The surface this antibody covers on the ribosomal N-acetyltransferase YdaF centers on a helix running from L32 to H47, where small alanines and the broad ring of W43 lie among charged E35, R38 and K46. The antibody's heavy chain (HC) lies across this helix and a nearby strand, while its light chain (LC) reaches the helix's end and the target's C-terminal tail.

Target: MIGSVGLFKWNPGWRCCTLGYELARSRQGQGLMSEALRAALAWGFKHMALNRIEAQVHPDNQASLTLLERLGFKVEGRARQAGFWLGRYQDLVNLSLLREESALAAAV

Starting antibody Fv: VH: QVQLVQSGAEVKKPGASVKVSCKGSGYSFAAGILHWVRQAPGQRLEWIGEILLIFGITKYNQKFKGRVTLTVDISASTAYMELSSLRSEDTAVYYCARFVFTDNGEIGLAIWGQGTLVTVSS VL: DVVMTQSPLSLPVTPGEPASISCRSSQSLVNRNGFFFLNWYLQKPGQSPQLLIYGISNRFSGVPDRFSGSGSGTDFTLKISRVEAEDVGVYYCMQDAYDEDTFGQGTKVEIK

Backbone model:
Amino acid sequence: MIGSVGLFKWNPGWRCCTLGYELARSRQGQGLMSEALRAALAWGFKHMALNRIEAQVHPDNQASLTLLERLGFKVEGRARQAGFWLGRYQDLVNLSLLREESALAAAV
Amino acid sequence: QVQLVQSGAEVKKPGASVKVSCKGSGYSFAAGILHWVRQAPGQRLEWIGEILLIFGITKYNQKFKGRVTLTVDISASTAYMELSSLRSEDTAVYYCARFVFTDNGEIGLAIWGQGTLVTVSS
Amino acid sequence: DVVMTQSPLSLPVTPGEPASISCRSSQSLVNRNGFFFLNWYLQKPGQSPQLLIYGISNRFSGVPDRFSGSGSGTDFTLKISRVEAEDVGVYYCMQDAYDEDTFGQGTKVEIK
């Protein structure tokens, strides 16, 4: 089972959106999610003309941070108290992938 | 790895529709992009369109505008190409093919179905 | 539309001799990062196409090293250093750099 993956908050004028996904617990499921993410990113660059794809990850979620880094995302910073879960405010790590930095991007 | 098995040959009359199936095997079927390509007798390969399988979103060759629909049934690991308003010029072998990626980029259409002959004759 | 133009369209060869196929695109197939979106396929008689070369010059898994690709921007070449009987078929270049993918006309390689 792959889980869920999506490109959200699409701004066609700025050619930007946000990557969201649910990382599987198994190694096989993580491999399938990595494959699905590559397909979604390539589609976004090729057919949605995206320039920038963003992601936000809890700083303790090392599996997601590692996966996004392998896909070429770069950390842009830590947003203080950017989310609210489990009865408290939590920091989020902001990451982005730019078209010109990605091997998955088509020509434009 | 994914194998792609297509439905059998079809004979159609002009004006009819055809729906070709492409069944994948393996866990990774929905994790990719599937392309459809045709080849009329003696002619070049011609790209019809592609579908991002996890979302069912599509991009089509504008030549087929309004006549082609690509869909997927993820639970059945099967994709479909439907072509309507058939003409004799649509006589061709229709292929599905899987786009494959490396860790650091694209590869291409590395896995092909066996092809489905569609014959349109009056 | 990106037009892909191959030459020659027919290439009779003698086994053991080299062969060279040219492909030209109407628009650049290199993105600003230097990545390439030009592939080569072989369709043997009665078979589905098979991927030979991707990203201009990378041999796909299992492709013999007698096949090589080169090129830049809009001009690309596939070379077979020593043609073998199993190499007969139609060779296609293909671009996937733009919204719609396009193939060249094909080059039919056959034994003299």
């Amino acid at each position: 089972m792959i889980g869920s993956v999506g490109l959200f908050k699409w701004n066609p004028g700025w050619r930007c959106c946000t990557l969201g996904y649910e990382l599987a617990r198994s190694r096989q499921g993580q491999g399938l999610m990595s494959e699905a993410l590559r397909a979604a990113l390539a589609w976004g660059f090729k057919h949605m003309a995206l320039n920038r794809i963003e992601a936000q990850v809890h700083p303790d979620n090392q599996a997601s941070l590692t996966l996004l880094e392998r896909l070429g995302f770069k950390v842009e910073g830590r947003a203080r108290q950017a989310g609210f879960w489990l009865g408290r405010y939590q920091d989020l790590v902001n990451l982005s992938l730019l078209r010109e930095e990605s091997a998955l991007a088509a020509a434009v | 790895q994914v194998q792609l098995v297509q439905s059998g040959a079809e004979v159609k009359k002009p004006g009819a529709s055809v729906k070709v199936s492409c069944k994948g095997s393996g866990y990774s079927f929905a994790a990719g992009i599937l392309h459809w390509v045709r080849q009329a007798p003696g002619q070049r390969l011609e790209w019809i369109g592609e579908i991002l399988l996890i979302f069912g979103i599509t991009k089509y060759n504008q030549k087929f505008k309004g006549r082609v629909t690509l869909t997927v049934d993820i639970s059945a690991s099967t994709a479909y190409m439907e072509l309507s308003s058939l003409r004799s010029e649509d006589t061709a072998v229709y292929y599905c093919a899987r786009f494959v990626f490396t860790d650091n980029g694209e590869i291409g259409l590395a896995i092909w179905g066996q092809g489905t002959l569609v014959t349109v004759s009056s | 539309d990106v037009v892909m133009t191959q030459s020659p369209l027919s290439l009779p060869v003698t086994p053991g001799e080299p062969a060279s196929i040219s492909c030209r695109s109407s628009q650049s197939l290199v993105n600003r990062n230097g990545f390439f979106f030009l592939n080569w396929y072989l369709q043997k008689p009665g078979q589905s196409p098979q991927l030979l070369i991707y990203g201009i010059s990378n041999r796909f898994s299992g492709v013999p090293d007698r096949f090589s690709g080169s090129g830049s921007g809009t001009d690309f070449t596939l070379k077979i250093s020593r043609v073998e009987a199993e190499d007969v078929g139609v060779y296609y270049c293909m671009q996937d750099a733009y919204d719609e993918d396009t193939f060249g006309q094909g080059t039919k390689v056959e034994i003299k």

Every structure and binding effect here comes from a computer prediction, not a measurement. Binder residues carry HC or LC, and unlabeled residues are the target's. Numbering runs sequentially along each chain. Each variant is built on the baseline, the best design so far.

## Variant 1: HC K59→E / LC N31→R

HC K59 rests against W43 and H47, while LC N31 hydrogen-bonds to the A105 backbone and touches A107. With both changes, the binder is predicted to hold about as before, so the baseline stays. HC E59 keeps the same neighbors despite its reversed charge, and LC R31 bonds to the backbone of S102 and A105. Both seem able to do the old job.

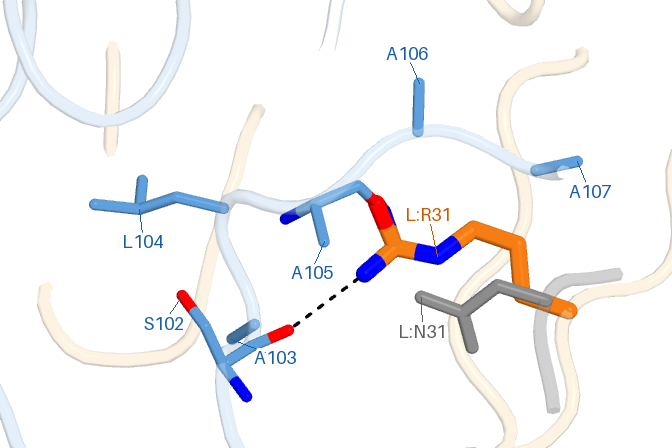
LC N31→R beside S102 through A107, with the old side chain gray, the new one orange and the target blue. The close-ups each come from a single predicted structure, whose polar contacts are dashed; only those that persist from model to model count as bonds in the text.

## Variant 2: HC E50→L / LC N31→I

HC E50, in CDR-H2, touches W43, pairs with K46 and hydrogen-bonds to H47; LC N31 holds the tail's backbone. Against the baseline, this variant loses heavily on predicted affinity. No reliable pose emerges, but neither greasy side chain can form the original hydrogen bonds, a plausible cause.

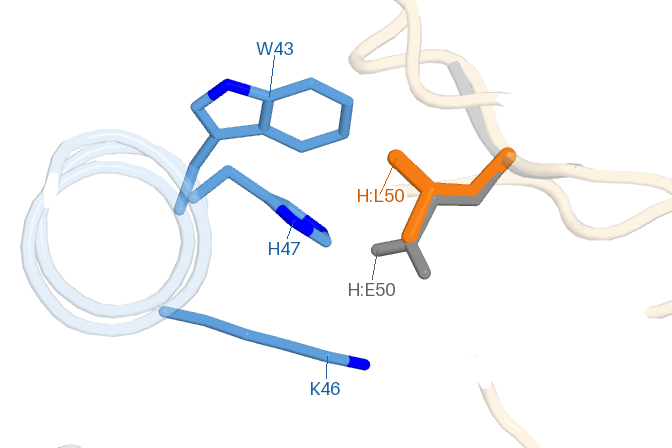
HC E50→L, overlaid on the baseline's pose, near W43, K46 and H47.

## Variant 3: HC G32→V / HC I33→S

In CDR-H1, HC G32 grazes A39 and HC I33 sits against A39 and W43. Introducing these changes lowers the computed affinity. HC V32 only brushes E35, and HC S33 hardly reaches A39. Serine is probably too small and polar to cover this hydrophobic patch.

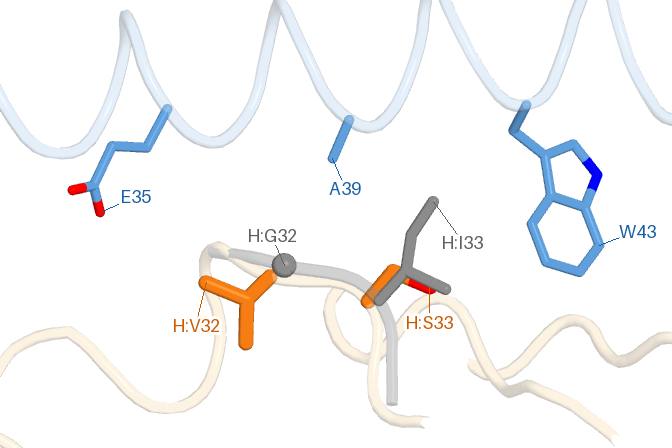
HC G32→V / HC I33→S with E35, A39 and W43.

## Variant 4: HC E50→L / HC T102→Q / LC F37→R

HC E50 engages K46 and H47, HC T102 makes a backbone hydrogen bond with R38, and LC F37 covers A105 and A106. The computed outcome is strongly negative for binding. Without a trustworthy pose, contacts cannot explain it, though HC E50→L is shared with variant 2.

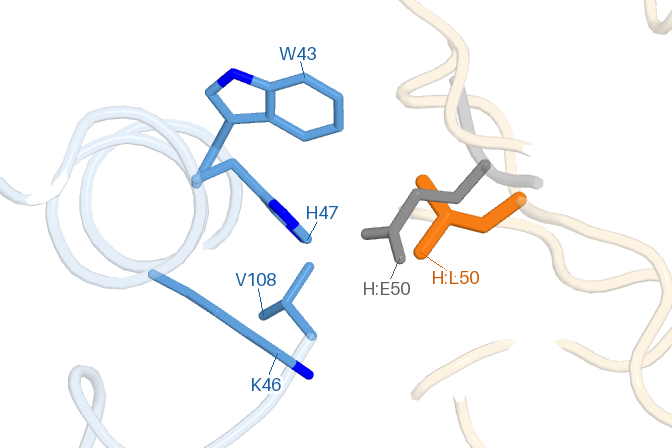
HC E50→L with W43, K46, H47 and V108.

## Variant 5: HC E50→F / HC I57→Y

Aromatic rings replace two CDR-H2 residues that touch W43. Once they are in place, the binder is expected to hold far more loosely. Its placement is again uncertain. Phenylalanine, like leucine, offers no polar partner to K46 or H47, so suspicion falls on replacing HC E50, although that change never comes alone.

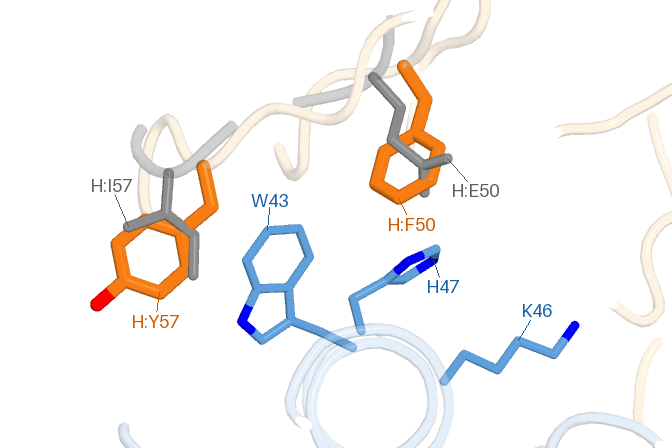
HC E50→F / HC I57→Y beside W43, K46 and H47.

## Variant 6: HC S28→G / HC I57→L / HC F101→Y

HC S28 skims L32 and E35, HC I57 touches W43, and HC F101, in CDR-H3, nestles among R38, A39, A42 and L104. This variant wins on predicted affinity and becomes the baseline.

HC G28 still skims L32, and HC L57 stays on W43. HC Y101 keeps the ring's contacts and gains a backbone hydrogen bond with R38 as HC T102 loses its own. The fit may be subtly better, but no single change can take the credit.

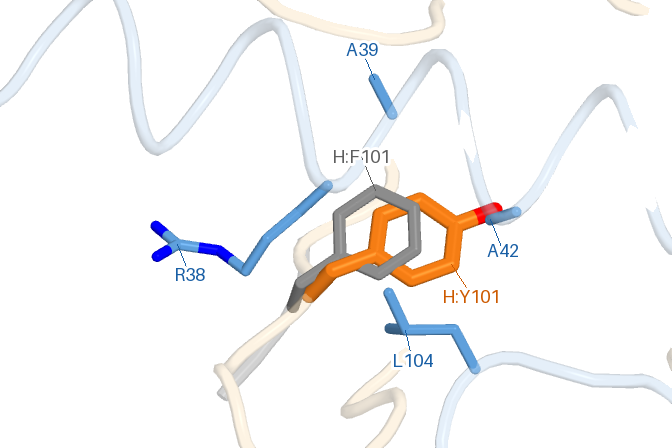
HC F101→Y among R38, A39, A42 and L104.

## Variant 7: HC I33→E / HC E50→D / LC D96→P

HC I33 covers A39 and W43, HC E50 engages K46 and H47, and LC D96 just reaches K46. The changes decrease the modelled affinity. HC D50 keeps the H47 bond but loses the K46 salt bridge, LC P96 makes a backbone bond with K46, and HC E33 scarcely meets its patch. Putting a charge on that nonpolar surface is a likely cost.

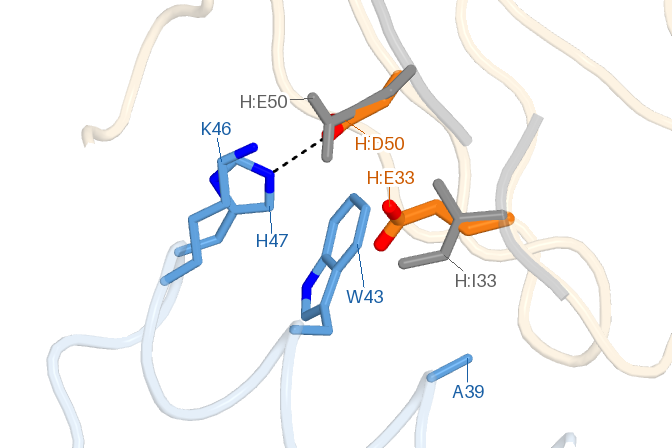
HC I33→E / HC E50→D with A39, W43, K46 and H47.

## Variant 8: LC F37→Y / LC D101→K

LC F37 lies on A105 and A106, and LC D101, in CDR-L3, forms a salt bridge with K46. The computed effect on binding is sharply negative. LC Y37 gains a bond to the A105 backbone, but LC K101 puts a positive charge beside K46, which now pairs with HC E106 and LC D96 and leaves HC E50. Repulsion is the likelier culprit.

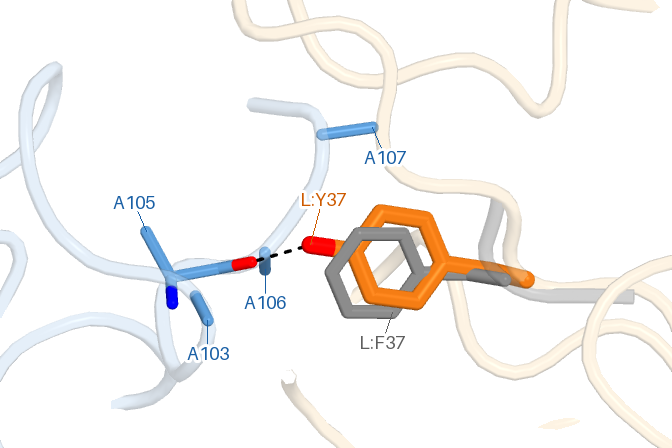
LC F37→Y against A103, A105, A106 and A107.

## Variant 9: HC A31→N / HC G105→R

HC A31 sits against E35 and A36, while HC G105 brushes A103 and L104. With these larger residues, predicted binding is looser. HC N31 adds a bond to the L32 backbone and HC R105 gains nothing, while HC I54 leaves I2 and HC Y101 loses its R38 bond. The extra bulk may nudge neighboring loops.

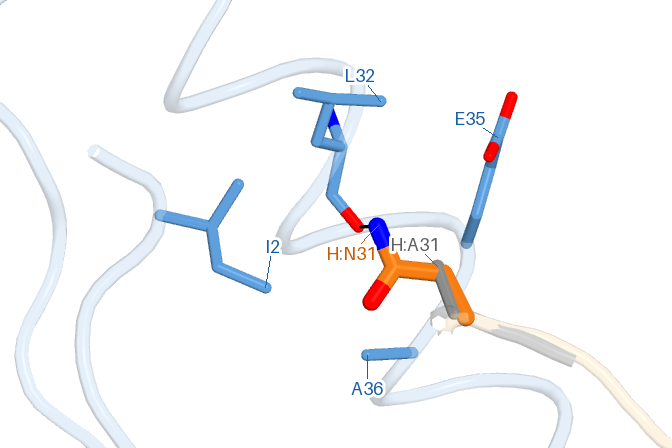
HC A31→N near I2, L32, E35 and A36.

## Variant 10: HC L52→F / LC A97→F

HC L52 covers A39, A40 and W43; LC A97 only grazes the tail's tip. The variant beats the baseline on predicted affinity, and both changes carry forward.

HC F52 covers the same patch, while LC F97 lies on A106 and A107 and bonds backbone to backbone with A107. Broad rings plausibly fill the space above small alanines. HC E50 loses its K46 salt bridge, suggesting that this pairing is dispensable.

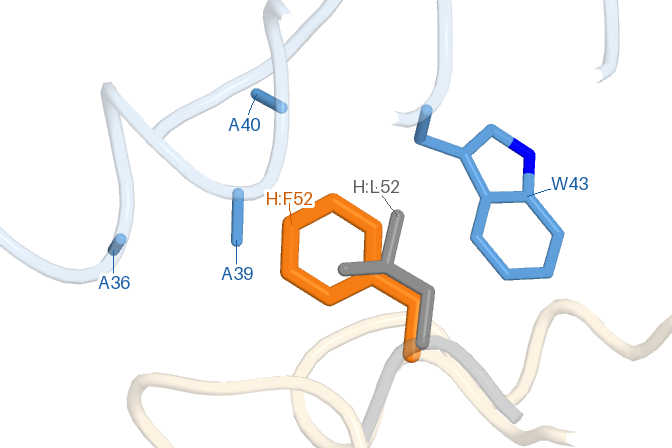
HC L52→F over A36, A39, A40 and W43.

## Variant 11: HC L57→F / LC N31→G

HC L57 touches W43, and LC N31 now bonds to the backbone of S102 and A105. Introducing the pair reduces the expected affinity. HC F57 still meets W43, but LC G31 has no lasting contact. Glycine lacks a side chain to hold the tail, which probably contributes.

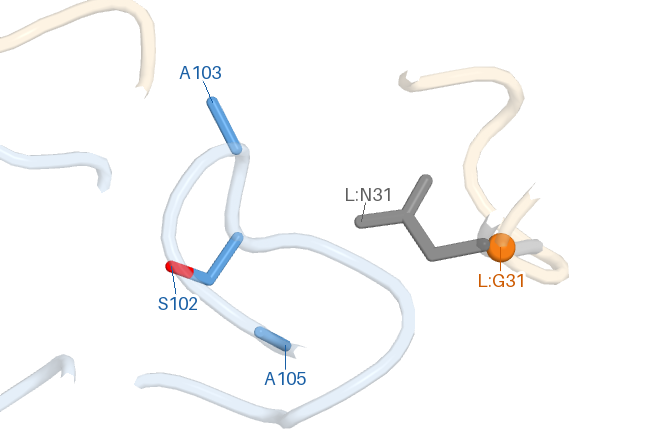
LC N31→G beside S102, A103 and A105.

## Variant 12: LC R32→H / LC D101→R

Both original residues form salt bridges, LC R32 with E100 and LC D101 with K46. The calculation comes out negative for binding. LC H32 touches E100 without the bridge, and LC R101 sets like charge against K46. As in variant 8, LC D96 picks up K46, apparently without making up the loss.

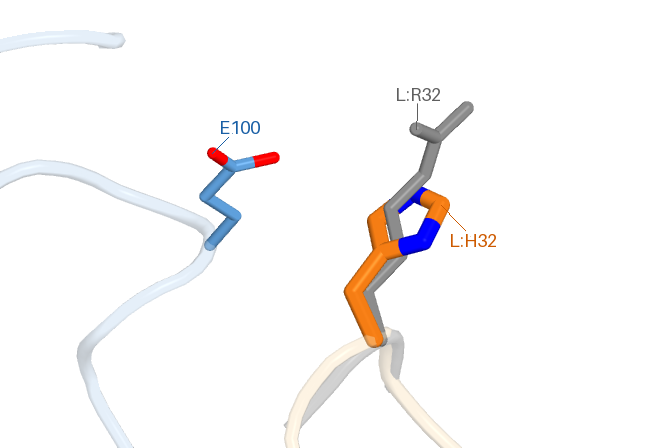
LC R32→H next to E100.

## Variant 13: HC F55→L / LC F35→V

HC F55 rests on the strand at V5 and G6, and LC F35 on A103. With both rings replaced, the binder is predicted to hold more tightly, making this the baseline. HC L55 keeps only G6, and LC V35 keeps A103. Smaller side chains may fit more easily, but the contacts do not explain the gain.

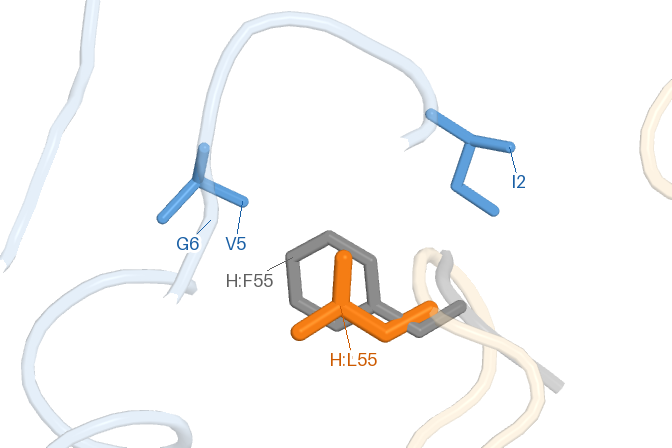
HC F55→L near I2, V5 and G6.

## Variant 14: HC I33→D / LC F97→Y / LC Y98→F

HC I33 covers A39 and W43, LC F97 lies on A106 and A107, and LC Y98 touches A107. This variant loses to the baseline on computed affinity. The swapped rings keep their tail contacts, and LC F98 adds a backbone bond with K46. HC D33, however, leaves W43 and only brushes A39, echoing serine and glutamate and probably explaining the drop.

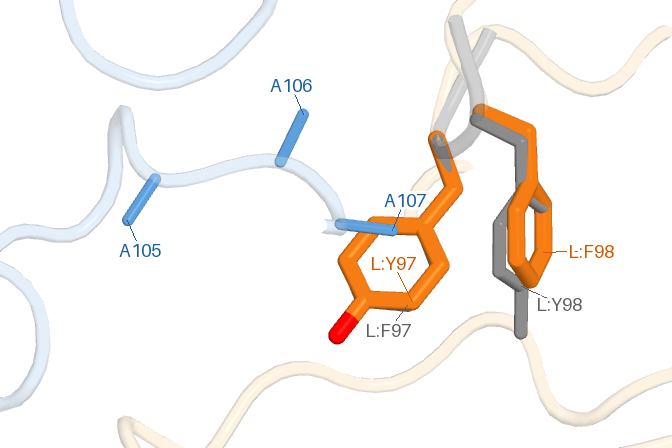
LC F97→Y / LC Y98→F along A105, A106 and A107.

## Variant 15: HC Y27→K / HC G105→E / LC N31→Q

HC Y27 lies on Q28 and L32, HC G105 skims the tail, and LC N31 bonds to the backbone of S102, A103 and A105. These changes greatly decrease predicted affinity. HC K27 loses L32, HC E105 merely grazes L104, and LC Q31 touches A105 without those bonds. HC D103 also loses its R38 salt bridge, so several losses may add up.

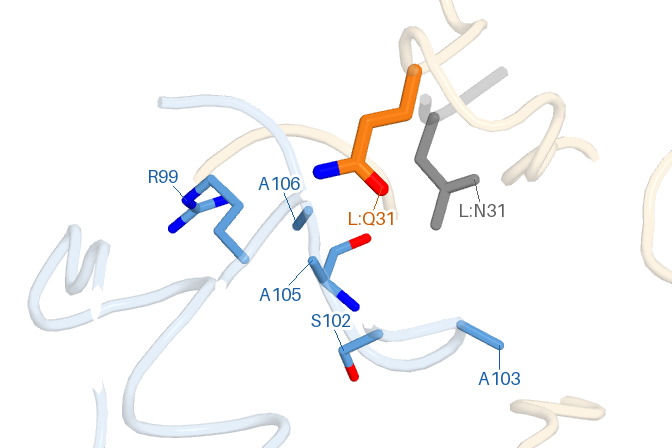
LC N31→Q with R99, S102, A103, A105 and A106.

## What the target wants

The best design is variant 13, predicted to bind far better than the start. It carries HC S28→G / HC L52→F / HC F55→L / HC I57→L / HC F101→Y / LC F35→V / LC A97→F.

Final sequence: VH: QVQLVQSGAEVKKPGASVKVSCKGSGYGFAAGILHWVRQAPGQRLEWIGEIFLILGLTKYNQKFKGRVTLTVDISASTAYMELSSLRSEDTAVYYCARFVYTDNGEIGLAIWGQGTLVTVSS VL: DVVMTQSPLSLPVTPGEPASISCRSSQSLVNRNGVFFLNWYLQKPGQSPQLLIYGISNRFSGVPDRFSGSGSGTDFTLKISRVEAEDVGVYYCMQDFYDEDTFGQGTKVEIK

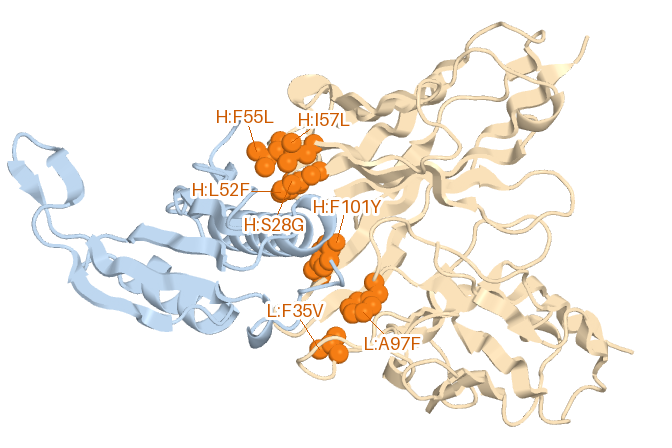
The final complex, with the target pale blue, the binder pale orange and side chains that differ from the start as orange spheres.

Because changes came in groups, preferences at single positions are inferences. On the helix, the predictions favor hydrophobic cover around A39 and W43, supplied by HC I33, HC F52, HC L57 and HC Y101. Around that core they favor polar partners: HC E50 bonding to H47 and LC D101 pairing with K46. HC R98 and HC D103 pair with E35 and R38, though neither was varied.

Along the tail, they favor a side chain that hydrogen-bonds to backbone, as LC N31 does and arginine also can, and a ring at LC F97. Smaller aliphatic residues suit HC L55 and LC V35.

They disfavor a polar or acidic replacement for HC I33, a hydrophobic one for HC E50, a positive charge in place of LC D101, and any substitute for LC N31 that lets go of the tail's backbone.